Side-chain swaps in a minibinder

The target is an RNA-binding protein from an unclassified member of candidate division Zixibacteria.

Target sequence: MQKEPEKLQTVLERIIKGKGWEKRLKEASILTSWEKLFSPPLSKIAKPLKIESGRLFLQVKEPVWKSELSFQKPEILKKLNQFTGSDVVKEIHFVS

Starting binder: MPFAKKLEELSDEELEKLTPREAFEYFAEGLAYFAPEVGKKDVEKALEKFLEVLASGKTKKELREKAELLAEGRKSPEAAREAIEKILQ

The predicted pose of the binder on its target:
């Protein structure tokens, strides 16, 4: 009779913690939850592209909105970090 | 906790509802079958590669692609090695 293997969930949690992948999973959650976190018009005029080294790259195709969104950066950061329970995103960069 | 379905058996709706953590767990379950054939280090690299797919905000299309590679890799030891190579590209 074979011994029962350690549960996958326990092994996976160990790997995630040991490799420090929890931060990356939180970053992924920001991108997939963007439409839940922000309502129109913000969610329509700014689209998240990626997070790199604590920097969120937001696509803002219409330059007229960049000045307004720049004033909102602290509020956006606060909401993201409340969502993840950490300071995973430290800066916001606009991309056309 | 073993999932009732494999990743490739999920509908488009079910895929869209997965959190990144859940998608990662599905992928890890599929890769567990590969570990004897491809080695622990390559399994860890494949997990990291998939994590980057999730972190890029990739769509259900990319999840489908990875799910199909898992399904193909379960067919034989040779298929497992080929699937891992494609995952790591």
């Amino acid at each position: 009779m074979q011994k029962e293997p350690e549960k996958l969930q326990t092994v996976l949690e160990r790997i995630i913690k040991g490799k420090g992948w929890e931060k990356r999973l939180k970053e992924a959650s920001i991108l997939t939850s963007w439409e839940k976190l922000f309502s129109p018009p913000l969610s329509k005029i700014a689209k998240p592209l990626k997070i790199e080294s604590g920097r969120l790259f937001l696509q803002v195709k219409e330059p007229v909105w960049k000045s307004e969104l720049s004033f909102q950066k602290p509020e956006i950061l606060k909401k993201l970090n409340q969502f993840t329970g950490s300071d995973v995103v430290k800066e916001i960069h606009f991309v056309s | 906790m073993p999932f009732a379905k494999k990743l490739e058996e999920l509908s488009d709706e079910e895929l869209e509802k997965l959190t990144p953590r859940e998608a990662f767990e599905y992928f890890a379950e599929g890769l567990a079958y590969f570990a004897p054939e491809v080695g622990k280090k390559d399994v860890e690299k494949a997990l990291e590669k998939f994590l980057e797919v999730l972190a890029s905000g990739k769509t259900k299309k990319e999840l489908r692609e990875k799910a199909e590679l898992l399904a193909e890799g379960r067919k034989s030891p040779e298929a497992a090695r080929e699937a891992i190579e494609k995952i790591l590209q």

All structures and binding effects here are computed, not measured, and may be mistaken.

1. Is Leu54Phe predicted to enhance, reduce or leave unchanged the affinity for the target? Reduce it. In binder helix 3, leucine only grazes target Ala28, whereas phenylalanine packs against it. However, binder Phe24 loses target Leu25, and binder Glu52 and Ala55 lose target Arg24, suggesting that the ring disturbs nearby contacts. The starting design remains the current lead.

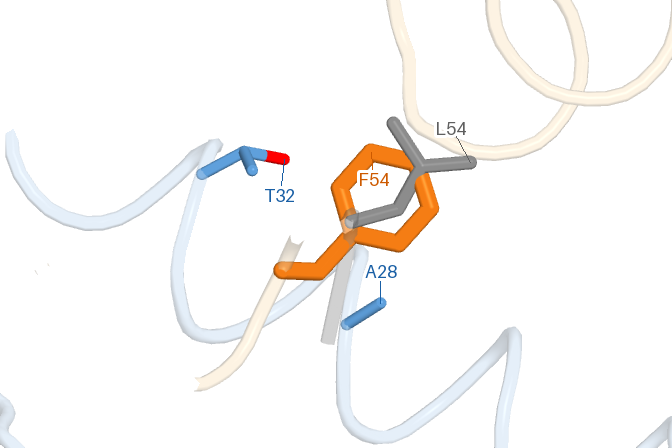
Leu54Phe near target Ala28 and Thr32, with the old side chain gray, the new one orange and target residues blue. The close-ups each come from a single predicted structure, whose polar contacts are dashed; only those that persist from model to model count as bonds in the text.

2. Does Ala55Leu weaken or strengthen modelled binding? It weakens it. The larger helix 3 side chain keeps target Arg24 and adds Ala28, but binder Arg21 stops packing against target Ile16. Extra hydrophobic contact here apparently does not repay that loss, and the swap is dropped.

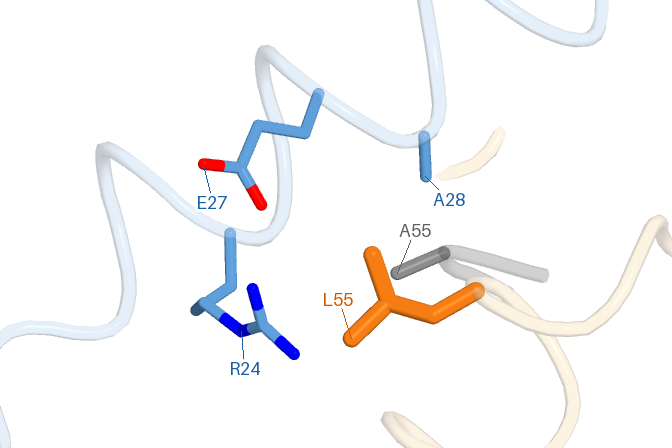
Ala55Leu with target Arg24, Glu27 and Ala28.

3. Should Phe24Tyr/Glu29Met/Glu48Asp be avoided? Yes, predicted binding drops sharply, and no reliable pose emerges. In the current lead, binder Phe24 in helix 2 sits against target Leu12, Ile16, Trp21 and Leu25, while binder Glu29 meets target Leu8 and binder Glu48 meets target Trp21. A hydroxyl may suit that oily patch poorly, but no single swap can be blamed.

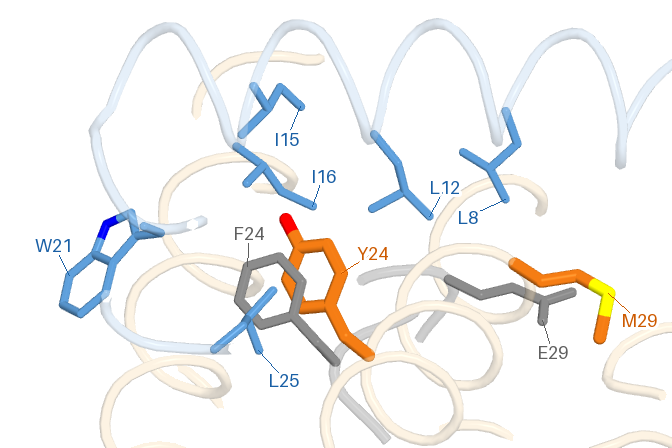
Phe24Tyr and Glu29Met with target Leu8, Leu12, Ile16, Trp21 and Leu25.

4. If Leu15Ile/Pro36Asp/Ser56Lys went into the binder, would the modelled complex be more or less stable? Less stable. Binder positions 15 and 36, in helices 1 and 2, make no lasting target contact before or after. Binder Ser56 brushes target Leu31 and Leu49, and lysine brushes only Leu31. Binder Ala55 also loses target Arg24, but these small changes leave the cause unclear.

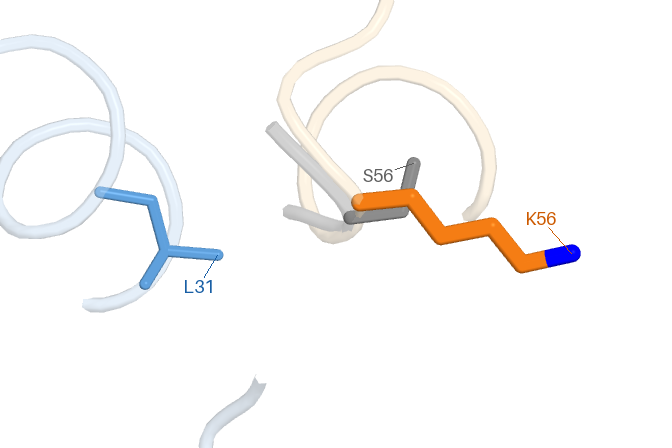
Ser56Lys beside target Leu31.

5. How does Met1Gly/Glu44Gln/Leu54Pro affect predicted recognition of the target? Recognition suffers badly, leaving the binder's placement uncertain. In the current lead, Met1 in the opening loop makes a backbone hydrogen bond to target Gln9, and binder Glu44 forms a salt bridge with target Lys19. Glutamine lacks the charge for that bridge, and proline could disrupt helix 3. Either might contribute.

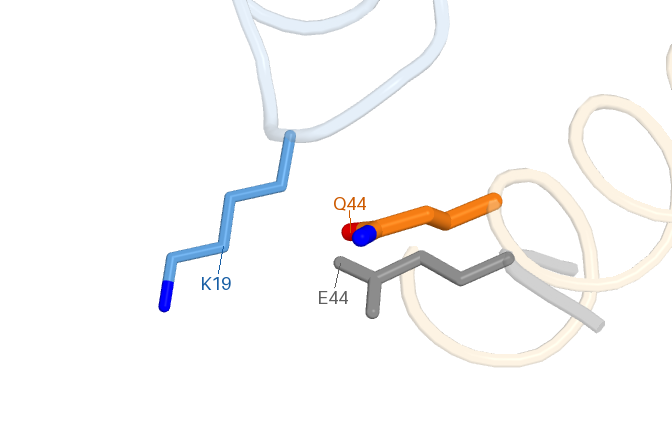
Glu44Gln beside target Lys19.

6. Good or bad for predicted binding: Glu48Pro/Glu52Gln/Ala55Asp? Very bad, with no dependable pose. These helix 3 positions originally pack against target Trp21, form a salt bridge with target Arg24 and pack against Arg24, respectively. A mid-helix proline and a neutralised Glu52 are both plausible liabilities.

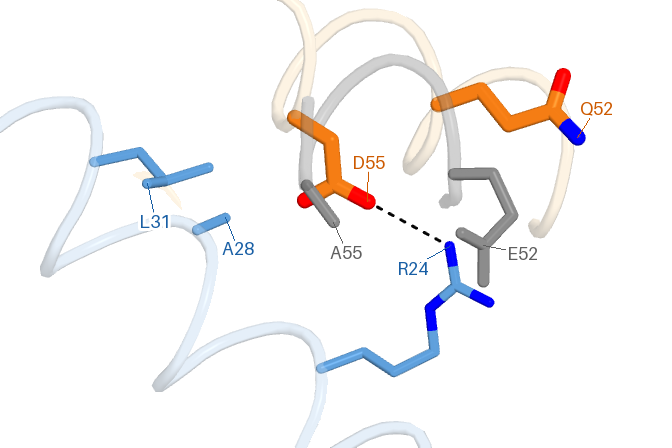
Ala55Asp and Glu52Gln with target Arg24, Ala28 and Leu31.

7. Would you class Arg21Ile/Glu52Lys/Val53Gly as affinity-enhancing, affinity-reducing or neutral? Strongly affinity-reducing in the prediction, which finds no convincing pose. Binder Arg21 in helix 2 had paired with target Glu13 and packed against Ile16. Isoleucine removes its charge, while Lys52 puts a positive charge where target Arg24 had an acidic partner. Binder Val53 has no regular target contact, though glycine could loosen its helix.

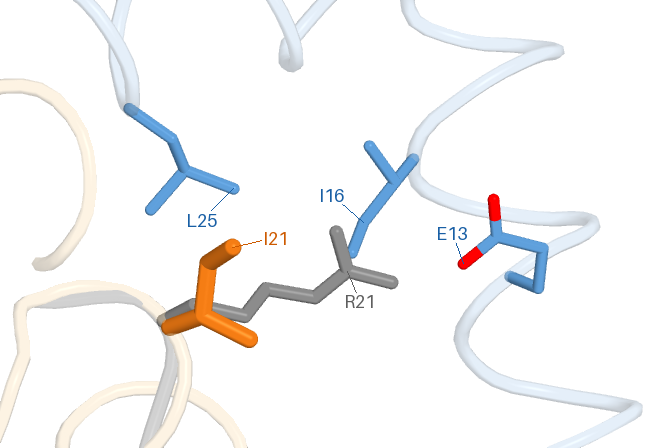
Arg21Ile, laid onto the earlier design's pose, with target Glu13, Ile16 and Leu25.

8. Is Glu25Asp/Glu29Arg/Leu54Ala expected to weaken or strengthen binding? It weakens it greatly in the model, and the pose is unresolved. The two helix 2 glutamates had rested against target Leu12 and Leu8, respectively. Shortening binder side chains 25 and 54 may cost packing, but the three effects cannot be separated.

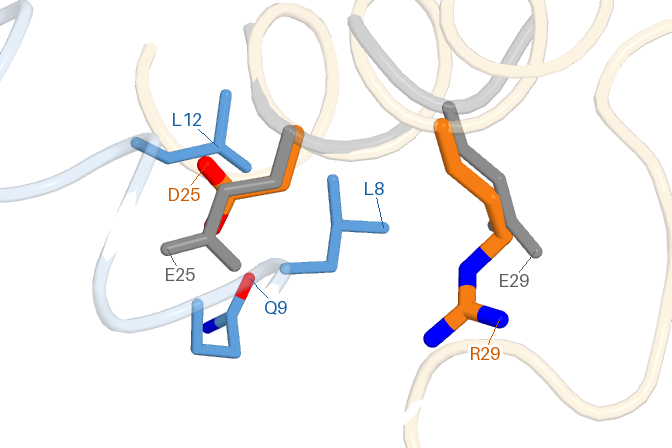
Glu29Arg and Glu25Asp with target Leu8, Gln9 and Leu12.

9. Is Pro20Glu/Glu25Ile/Ala55Gly a combination to avoid? Yes, computed binding falls steeply, and the binder shifts. In helix 2, position 20 keeps target Ala28 but trades Ser29 for Thr32, and position 25 leaves target Leu12 to skim Glu13 and Ile16. Binder Gly55 gives up packing on target Arg24. Binder Ala32 gains target Leu8, but binder Arg21 loses target Ile16, so the new seating seems looser.

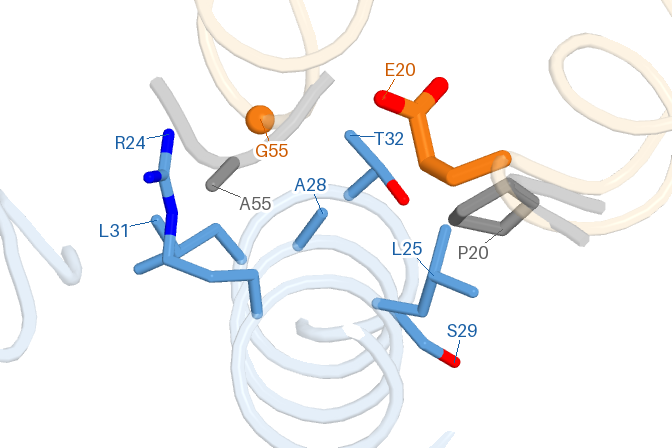
Pro20Glu and Ala55Gly with target Arg24, Ala28, Ser29 and Thr32.

10. With Glu25Ile/Ala28Tyr/Leu51Lys, would the predicted complex be more or less stable? Far less stable, with no trustworthy pose. Binder Glu25 and Ala28 had both touched target Leu12, and binder Leu51 in helix 3 had nestled against target Trp21, Arg24 and Leu25. Tyrosine may crowd the first site, and lysine brings a positive charge into a largely oily spot beside an arginine.

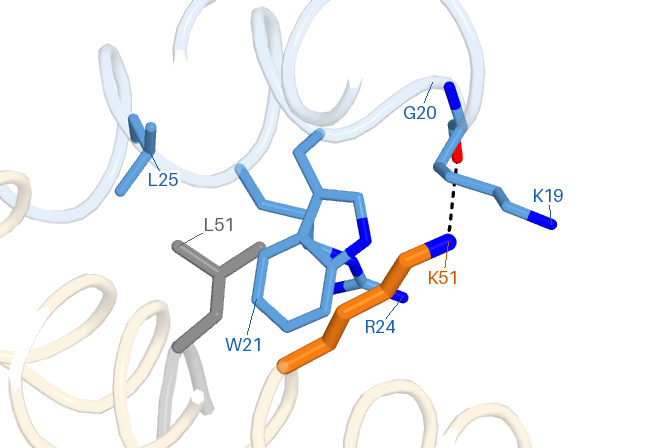
Leu51Lys with target Lys19, Trp21, Arg24 and Leu25.

11. What does Glu44Ala/Glu48Tyr/Leu51Phe do to modelled recognition? Recognition suffers severely, and the binder finds no clear placement. Alanine cannot keep the salt bridge to target Lys19, and two rings replace the helix 3 side chains that packed against target Trp21. Lost attraction, crowding or both could be responsible.

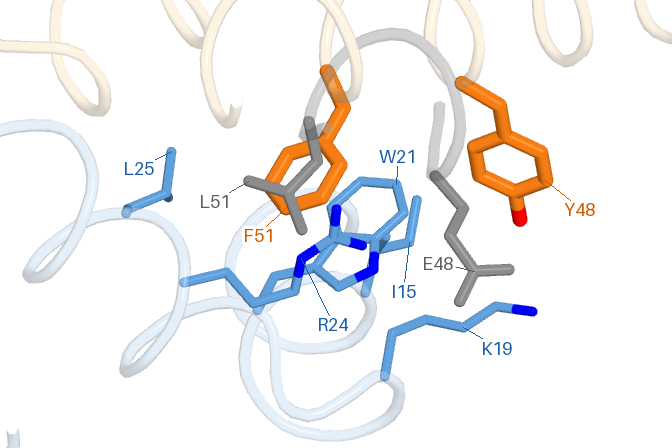
Leu51Phe and Glu48Tyr with target Lys19, Trp21, Arg24 and Leu25.

12. Good or bad for expected binding: Met1Gln/Glu29Arg/Ala55Asn? Good. Where alanine simply packed against target Arg24, binder Asn55 packs against Arg24 and Ala28, hydrogen-bonds to the backbone of both and makes a further hydrogen bond to Arg24. Binder Arg29 keeps target Leu8, while Gln1 loses the bond to target Gln9. The asparagine's amide is a likely contributor, though this round does not isolate it. All three swaps enter the current lead.

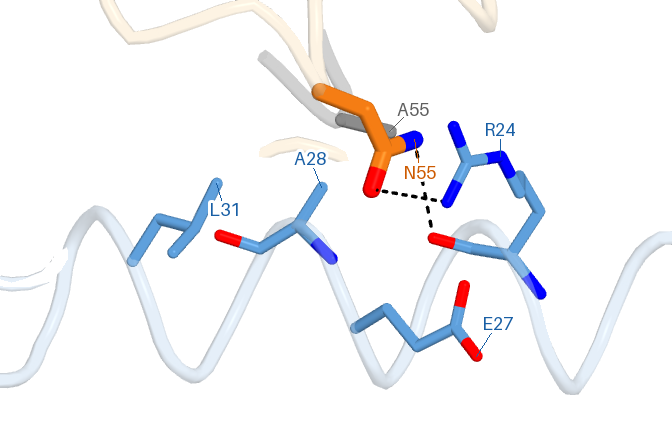
Ala55Asn with target Arg24, Glu27, Ala28 and Leu31.

13. Does Asn55Ile count as affinity-enhancing, affinity-reducing or neutral in the model? Strongly affinity-reducing. Isoleucine still packs against target Arg24 but loses Ala28 and every hydrogen bond the asparagine made. Together with round 2, this suggests that the site rewards hydrogen bonding over hydrophobic bulk. Binder Asn55 stays.

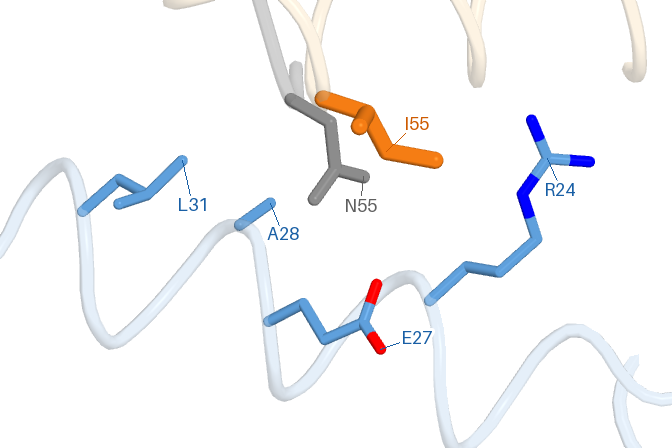
Asn55Ile with target Arg24, Glu27, Ala28 and Leu31.

14. Does Ala28Gln weaken or strengthen predicted binding? It weakens it. Both side chains pack against target Leu12 from helix 2, so the contacts do not explain the difference. A longer, polar group may fit less comfortably against leucine, and alanine is kept.

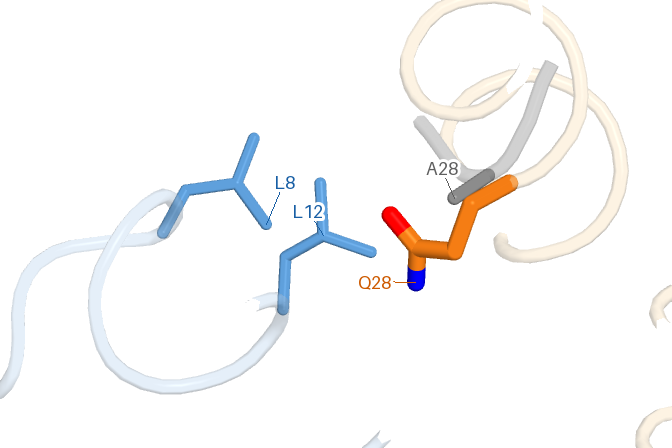
Ala28Gln with target Leu8 and Leu12.

15. Should a designer steer clear of Phe24Glu/Glu44Lys/Glu52Phe? Yes, predicted binding plunges, and no credible pose remains. A charge replaces the binder ring that lay against target Ile16, Trp21 and Leu25. The other swaps remove the acidic partners of target Lys19 and Arg24, setting lysine against lysine at the former. Any of these could hurt.

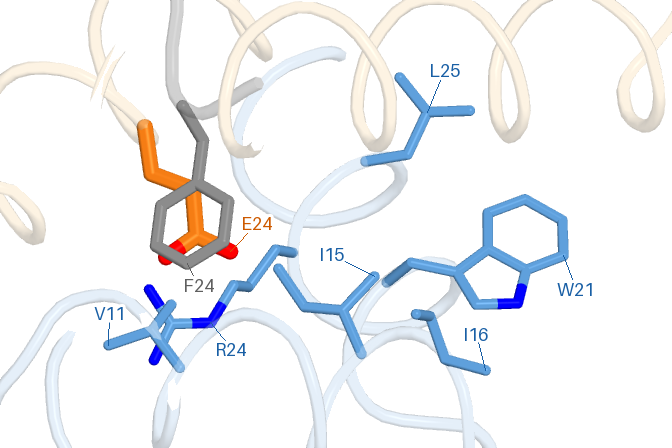
Phe24Glu with target Ile16, Trp21, Arg24 and Leu25.

16. If Glu52Ile went in, would the computed complex be more or less stable? Less stable. The helix 3 salt bridge to target Arg24 dwindles to a glancing touch, and binder Asn55 loses its hydrogen bond to the backbone of target Ala28. The glutamate, which is retained, may help steady its neighbour as well as supply charge.

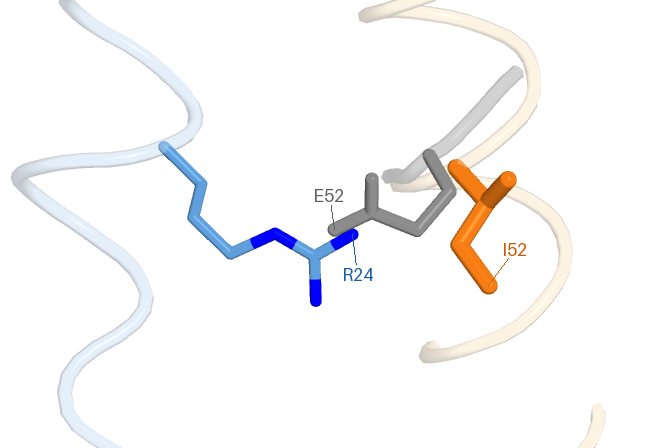
Glu52Ile beside target Arg24.

17. How well is the binder predicted to recognise the target after Phe24Trp/Ala28Val/Leu51Val? Much less well, and its pose moves. Binder Trp24 adds target Ile15, and binder Val28 and Glu25 gain target Ile16, but binder Val51 loses target Leu25. The salt bridges to target Glu13 and Lys19 break, and binder Arg29 leaves target Leu8. Resizing the central side chains appears to pull the surrounding contacts out of line.

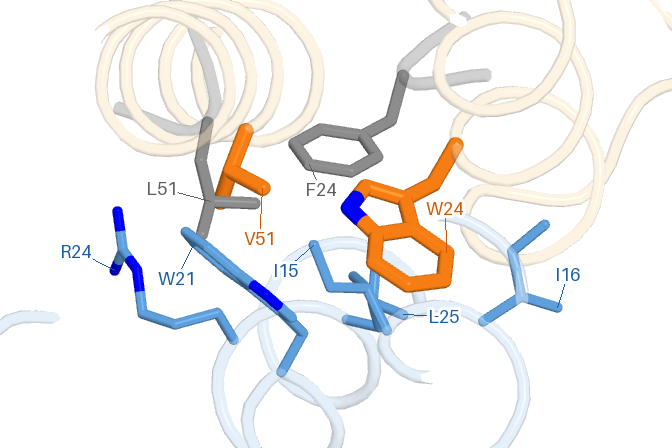
Phe24Trp and Leu51Val with target Ile15, Ile16, Trp21, Arg24 and Leu25.

18. Good or bad for modelled binding: Glu25Met? Good. In the current lead, this helix 2 glutamate lies close to the like charge of target Glu13. Methionine removes that charge and packs against target Leu12. Isoleucine fared poorly here, but only alongside other swaps, so relief of repulsion and a flexible hydrophobic fit both remain plausible reasons. The swap is carried forward.

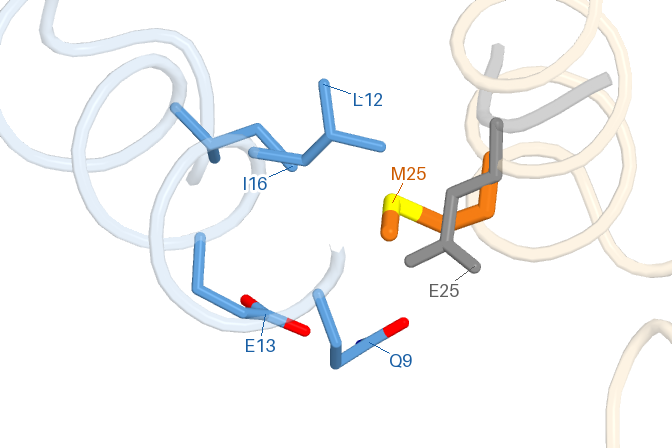
Glu25Met with target Gln9, Leu12, Glu13 and Ile16.

The best design overall carries Met1Gln/Glu25Met/Glu29Arg/Ala55Asn. It has a confidently modelled interface and is predicted to bind far better than the starting design.

Final binder: QPFAKKLEELSDEELEKLTPREAFMYFARGLAYFAPEVGKKDVEKALEKFLEVLNSGKTKKELREKAELLAEGRKSPEAAREAIEKILQ

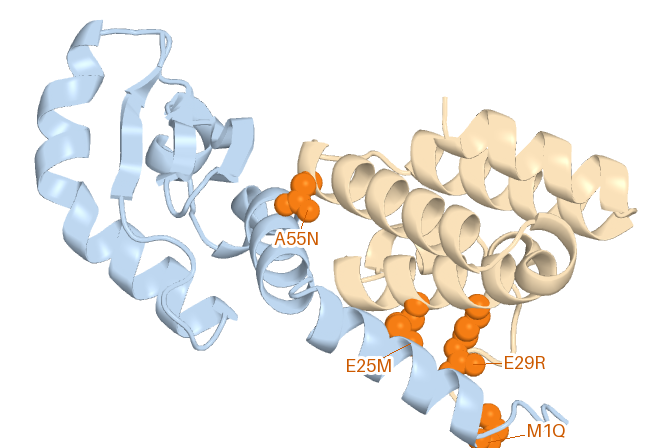
The whole final complex, with the target pale blue, the binder pale orange and side chains that differ from the start as orange spheres.

The predictions favor a closely fitted hydrophobic centre on binder helices 2 and 3. Binder Phe24 covers target Ile16, Trp21 and Leu25, with binder Leu47, Glu48 and Leu51 also against Trp21. Target Leu12 takes a flexible, uncharged side chain at binder position 25 and a small one at 28. Binder Pro20 rests on target Ala28 and Ser29, while binder Arg29 and Ala32 cover target Leu8, the arginine also hydrogen-bonding to Gln9.

Around that centre, the models favor matched polar groups: binder Arg21 for target Glu13 and Glu22, binder Glu44 for target Lys19, and a compact amide at binder position 55 for target Arg24 and Ala28. Glutamate is preferred over isoleucine at 52, although its salt bridge is not among the final model's contacts.

The predictions argue against an acid at binder position 25, glutamine at 28, phenylalanine at 54, and leucine or isoleucine at 55. Helix prolines, reversed salt-bridge charges and altered side chains at 24 and 51 also look risky, though they were tried only in combination.